Designing a minibinder against a Megamonas hypermegale sensory transduction regulator

The target, a sensory transduction regulator: MNNKAAKFQEYLTANNITGFNHEEFSDEFHTVMFRSRIMIKGQEIPMAIILDDSIYRMIRIQLVSSVENTTEVVSYLNKLNAKYKSYKFYLTEQNNLILDSCIMGKDEDESEVIIAVLNNIIKQMQDEYSDLMHVVWSK

The starting binder, 74 residues long: MKRRRFYLPGKGEFVELTDEAIDFFREQAEKLDDEDLFYFFLNYFNLDVSVNKDSPKYKKYKSSFEDFLKLLEQ

In silico complex, binder last:
């Protein structure tokens, strides 16, 4: 387990946070993915915290799977990306709608910052999620 | 906080919805037609939005959706 992931695991244990499961990858950067779910508008939404040997810490949230209304959604996501400084909304090649937030730093123990950013995402999505779902599912 | 419990045959389990979740569904139902609301429902409960319309799974999903709408009217 890489040092950032080990520190994050210590943080979860010390704070009695039990909703995460992790998976280690055999890759160049020794990636560890901590998976959980968040609640937006009462919906359980999958999320991951991705930690590796780089300076990056990634929060990744899958808001929608298999979007069909891609042109309208991409246009709307461009507006959201212009509005927010630290978030990235996009469709994957499989048309999954993803919200990423990347935190850069050299400290191995940034667990409090990661959780603070995650909580801020959850708060801001309470304001955005209804309109986003309308755009996604309106045909 | 009041919670309502539903059995979702397409998922094979009970789910619990808060009043917030119910209000959100009612809001979306005002904005989306039934076909669009059905796919919102599938995504909301982590069901397969790409399900083949001719499959038995689709029929289970549609039945679950119709039962869910009846509960929302209560």
């Amino acid at each position: 387990m890489n040092n950032k992931a080990a520190k994050f695991q210590e943080y979860l244990t010390a704070n009695n946070i039990t909703g995460f499961n992790h998976e280690e990858f055999s890759d160049e950067f020794h990636t560890v993915m901590f998976r959980s779910r968040i609640m937006i508008k009462g919906q359980e939404i999958p999320m991951a915290i991705i930690l590796d040997d780089s300076i990056y810490r990634m929060i990744r949230i899958q808001l929608v799977s298999s979007v069909e209304n891609t042109t309208e959604v991409v246009s709307y996501l461009n507006k959201l990306n212009a509005k927010y400084k630290s978030y990235k909304f996009y469709l994957t090649e499989q048309n999954n709608l993803i919200l990423d937030s990347c935190i850069m730093g050299k400290d191995e123990d940034e667990s409090e910052v990661i959780i603070a950013v995650l909580n801020n995402i959850i708060k801001q999505m309470q304001d955005e999620y209804s309109d986003l779902m309308h755009v996604v599912w309106s045909k | 906080m009041k919670r309502r419990r539903f059995y979702l045959p397409g998922k094979g389990e009970f789910v619990e919805l808060t009043d917030e979740a119910i209000d959100f569904f009612r809001e979306q139902a005002e904005k989306l037609d039934d076909e669009d609301l059905f796919y919102f429902f599938l995504n909301y409960f982590n069901l397969d939005v790409s399900v083949n319309k001719d499959s038995p799974k689709y029929k289970k999903y549609k039945s679950s959706f119709e039962d869910f709408l009846k509960l929302l009217e209560q």

The site combines a target helix bearing Y129, S130, M133, H134 and W137 with strand and loop residues around K41 to Q43 and V64 to S66. The binder's first helix lays F24 against target K41, Y129 and S130, while its second gathers D36, Y39, F40 and N43 around target W137.

All structures and binding outcomes here are computed, not measured. Each candidate makes edits to the parent, the best binder so far.

1. How would A21Q, F24Q, F40L and Y44W change the interaction with the target? Prediction: They would weaken it greatly. In the parent, F24 and F40 cover the target helix, A21 rests on target G42, and Y44 hydrogen-bonds to the backbone of target G42 and Q43. The candidate cannot be placed reliably, so lost aromatic packing is only a plausible cause.

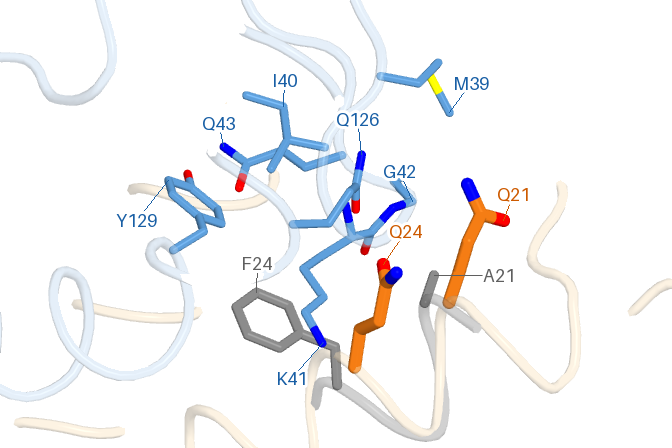
F24Q and A21Q on the parent's pose near target K41, G42 and Y129, with old side chains gray, new ones orange and target residues blue. These views use one predicted model apiece and draw its polar contacts as dashes; the description keeps to bonds found in a majority of the models.

2. If we make Q28L, F40T and N43Y, do we lose affinity? Prediction: Yes, it falls sharply. Leucine cannot reproduce Q28's hydrogen bonds to target S130, threonine offers target M133 and W137 less surface, and tyrosine may crowd N43's place beside target V64. No dependable arrangement emerges to check these ideas.

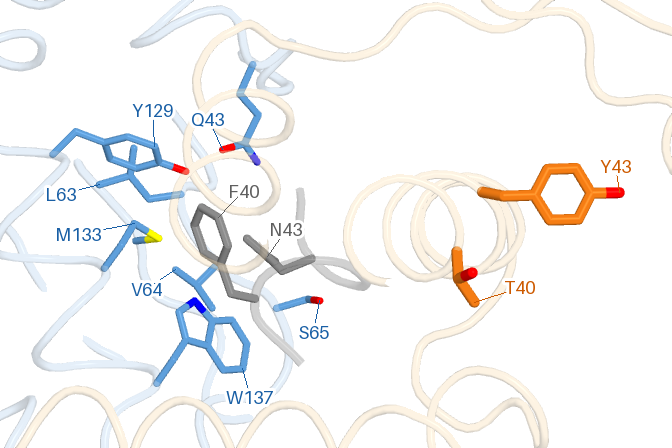
N43Y and F40T on the parent's pose, near target V64, M133 and W137.

3. Suppose L32Y, D36L, F40H and Y44R were present. Would the binder become poorer? Prediction: Yes, much poorer. The parent's L32, D36 and F40 all lean on target W137. Changing them together may spoil that hydrophobic fit, though the new contacts are uncertain.

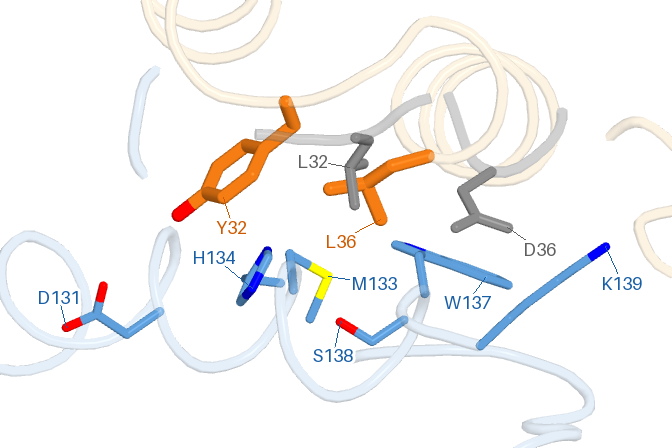
D36L and L32Y beside target H134, W137 and S138.

4. Do L32F, N43H and S50K favour binding or disfavour it? Prediction: They favour it. In the loop after the first helix, F32 packs against target H134 and W137, where leucine met W137 and S138. H43 stays against target V64 and W137 but trades a hydrogen bond to the S65 backbone for bonds to Q43, Y129 and the L63 backbone. K50 gives up serine's bond to target S66 and only grazes that loop. The new rings seem the likeliest contributors, and this candidate becomes the parent.

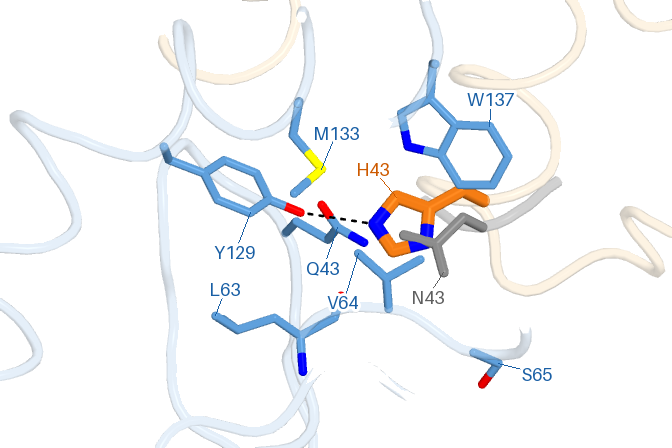
N43H among target Q43, L63, V64, Y129 and W137.

5. Is the variant with F32L and F40I going to bind worse? Prediction: Yes, far worse. Both edits take aromatic rings away from target W137, and no trustworthy pose remains. Since the starting binder docks with L32, suspicion leans toward F40I, whose branched side chain may fit poorly.

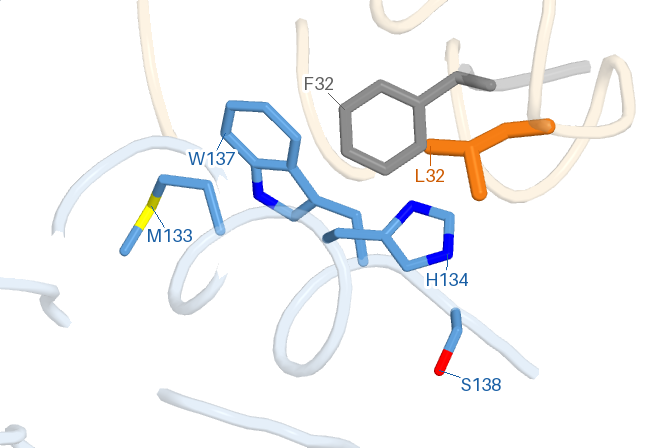
F32L beside target M133, H134 and W137.

6. How would F24E, Y39F, F40M and K50T change the interaction? Prediction: They would weaken it severely. F24E puts a charge where a ring lies against target K41 and Y129, and F40M swaps another ring for a flexible chain. Either could loosen the packing, but the complex is too uncertain to tell.

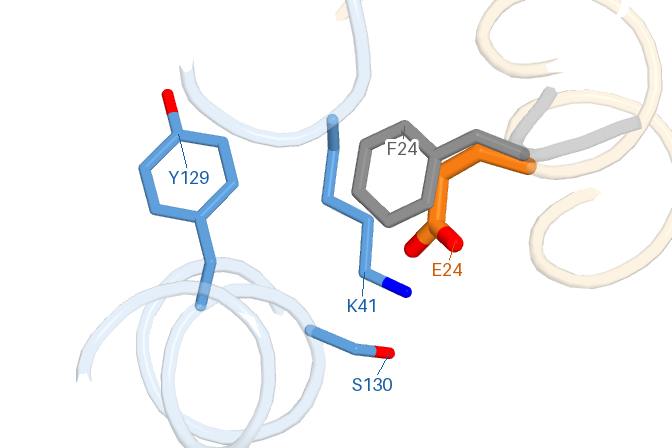
F24E on the parent's pose, near target K41, Y129 and S130.

7. If we make L8N, D36S, V49T and K57E, do we lose affinity? Prediction: No, we gain it. On the second helix, S36 keeps aspartate's hydrogen bond to the target K139 backbone and adds one to the W137 backbone, perhaps because a hydroxyl can donate as well as accept. T49 packs against target W137 as valine does, while positions 8 and 57 make no lasting contact. The edits share the credit and all enter the parent.

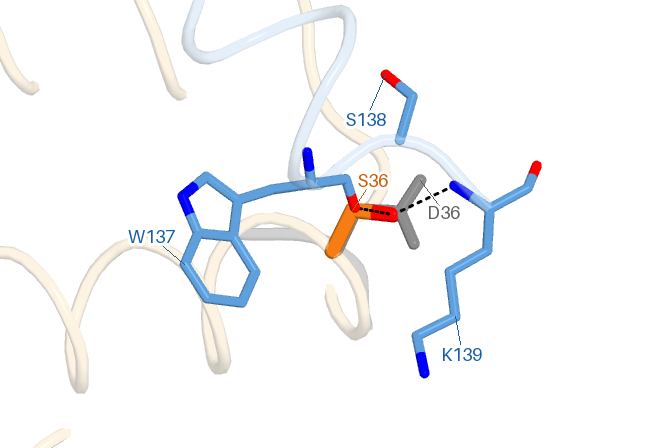
D36S beside target W137, S138 and K139.

8. Suppose F32Y, F40L, K60E and E66K were present. Would the binder become poorer? Prediction: Yes, by a wide margin. Y32 gains hydrogen bonds to the backbone of target M133 and H134, L40 still meets M133 and W137, and the third-helix charge swaps lie outside the interface. Other contacts come and go without clearly explaining the drop, although leucine may fill F40's space less well.

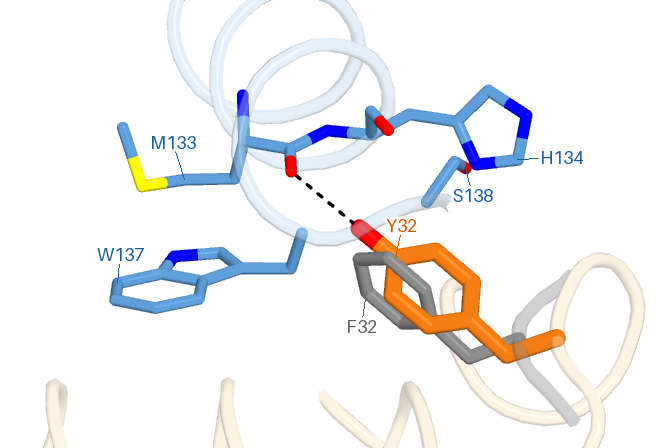
F32Y beside target M133, H134 and W137.

9. Do K31T, H43E and K50M favour binding or disfavour it? Prediction: They strongly disfavour it. E43 bonds to target S65 but loses histidine's side-chain bonds to Q43, Y129 and L63. In this parent K50 forms a salt bridge with target E68, which methionine cannot keep, and T31 drops lysine's bond to target S130. These polar losses probably add up.

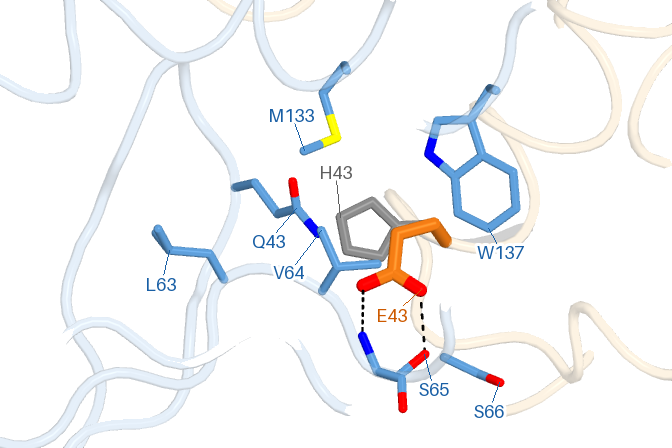
H43E among target Q43, V64, S65 and W137.

10. Is the variant with Y39G, F40Y, H43Y and Y44Q going to bind worse? Prediction: Yes, much worse. These second-helix positions hold target W137 and the stretch from K41 to Q43, and the candidate finds no convincing placement. Glycine may destabilize the helix, and the new tyrosines may be too bulky.

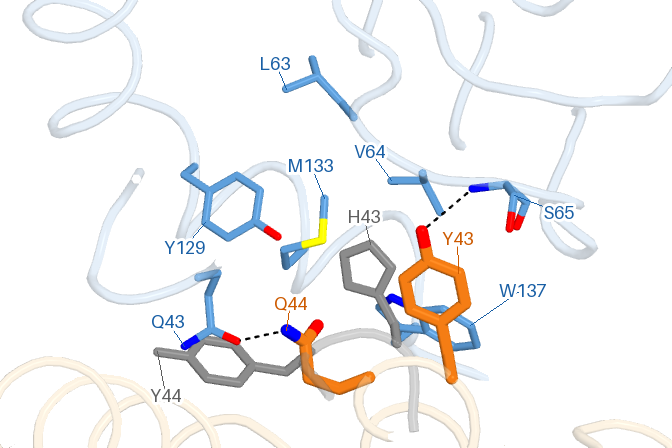
H43Y and Y44Q near target Q43, V64 and Y129.

11. How would E20Q and F25L change the interaction? Prediction: They would strengthen it. On the first helix, E20 rests against target K41 and G42, whereas Q20 merely brushes K41 and Q126. Position 25 has no stable contact either way. Salt bridges appear elsewhere, from binder K11 to target E44 and binder K31 to target D131, so the benefit may be indirect. Both edits carry forward.

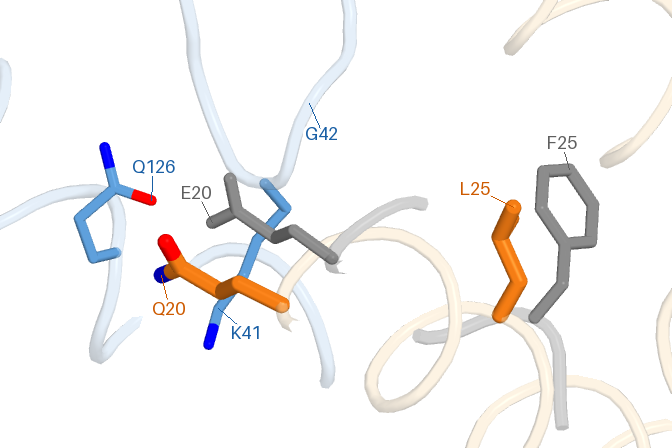
E20Q and F25L with target K41, G42 and Q126.

12. If we make Q20E and H43Q, do we lose affinity? Prediction: Yes, a great deal. Glutamine at binder position 43 still reaches the target L63 backbone, but loses the side-chain bonds to target Q43 and Y129 and the packing against V64. Histidine's ring seems better shaped for this spot, though restoring E20, here without a persistent contact, may also cost something.

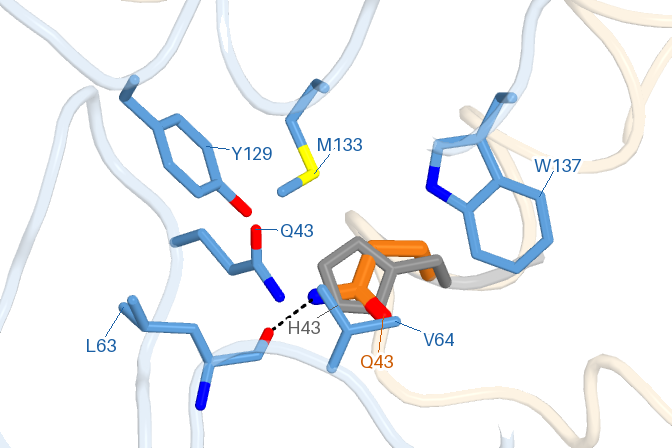
H43Q among target Q43, L63, V64 and Y129.

13. Suppose Q28T, Y39I, F40L and N46K were present. Would the binder become poorer? Prediction: Yes, far poorer. The shorter T28 loses the hydrogen bond to target S130. K46 bonds to the target E44 backbone, but binder K11's salt bridge to E44 disappears, as do bonds from S36 and H43. I39 and L40 still touch target W137, perhaps less snugly than rings do.

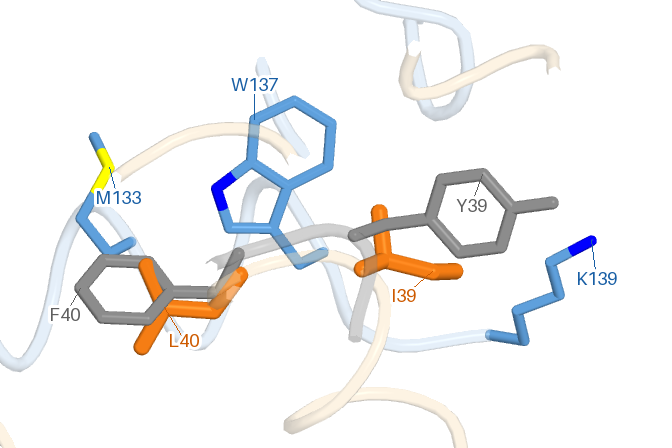
F40L and Y39I beside target M133 and W137.

14. Do Q20M, S36D and K50E favour binding or disfavour it? Prediction: Neither, it seems. M20 settles against target K41, D36 exchanges the bond to the target W137 backbone for packing, and E50 loses the salt bridge to target E68. Gains may offset losses, or these contacts may matter little. The parent stays.

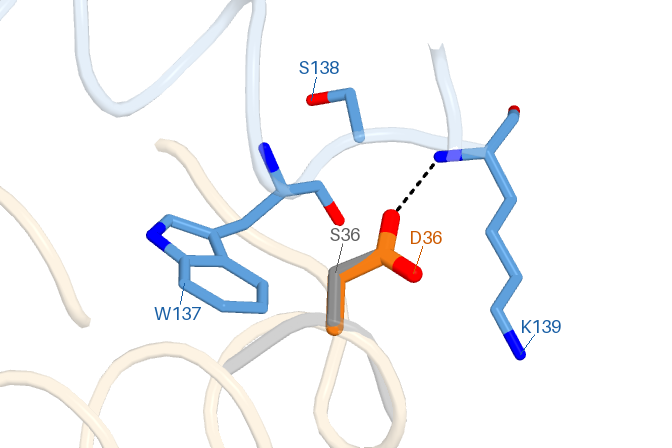
S36D beside target W137, S138 and K139.

15. Is the variant with E35Q and Y39S going to bind worse? Prediction: No, about equally. Position 35 loses only a glancing touch on target K139, and S39 still meets target W137, suggesting that this ring is dispensable. Neither edit is kept.

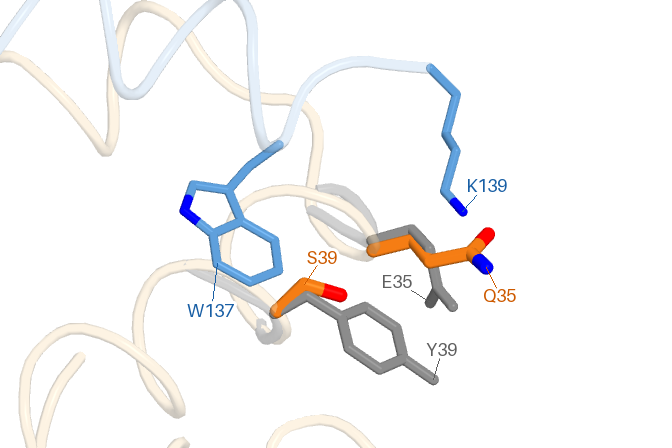
Y39S and E35Q near target W137 and K139.

16. How would E27N and Q28L change the interaction? Prediction: They likely wouldn't change it. Position 27 makes no steady contact before or after. L28 trades a hydrogen bond to target S130 for packing against H134, which may compensate for that loss and others nearby. The parent is retained.

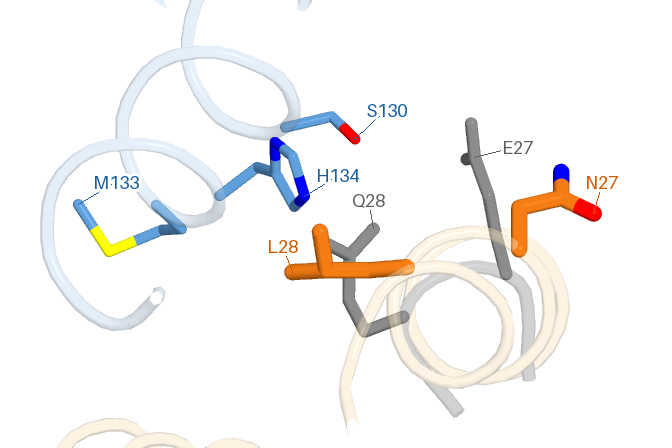
Q28L and E27N near target S130, M133 and H134.

The best design overall is candidate 11, predicted to bind far better than the start. It carries L8N, E20Q, F25L, L32F, D36S, N43H, V49T, S50K and K57E.

Its sequence: MKRRRFYNPGKGEFVELTDQAIDFLREQAEKFDDESLFYFFLHYFNLDTKVNKDSPEYKKYKSSFEDFLKLLEQ

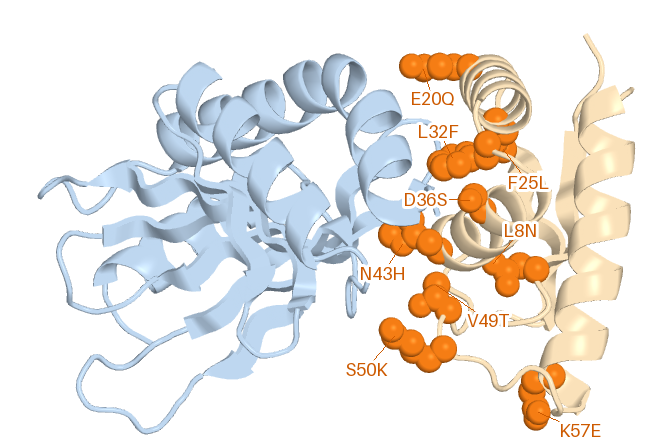
The final complex, with the target pale blue, the binder pale orange and side chains that differ from the start as orange spheres.

What does this target want from a binder? The predictions favour phenylalanines at binder positions 32 and 40 against target M133 and W137, and a histidine at 43 that both packs and hydrogen-bonds. They also favour keeping aromatic F24 against target K41 and Y129, and Y44 bonded to the backbone from K41 to Q43. Around this core, lysines at 11 and 31 pair with acidic target residues, while positions 28, 36, 39 and 50 appear more tolerant.

The predictions argue against a polar side chain at 24, against giving up H43, and above all against replacing F40, even with another hydrophobic residue. Every candidate lacking F40 is predicted to bind far worse, but edits always come in groups here, so each position's role remains an inference.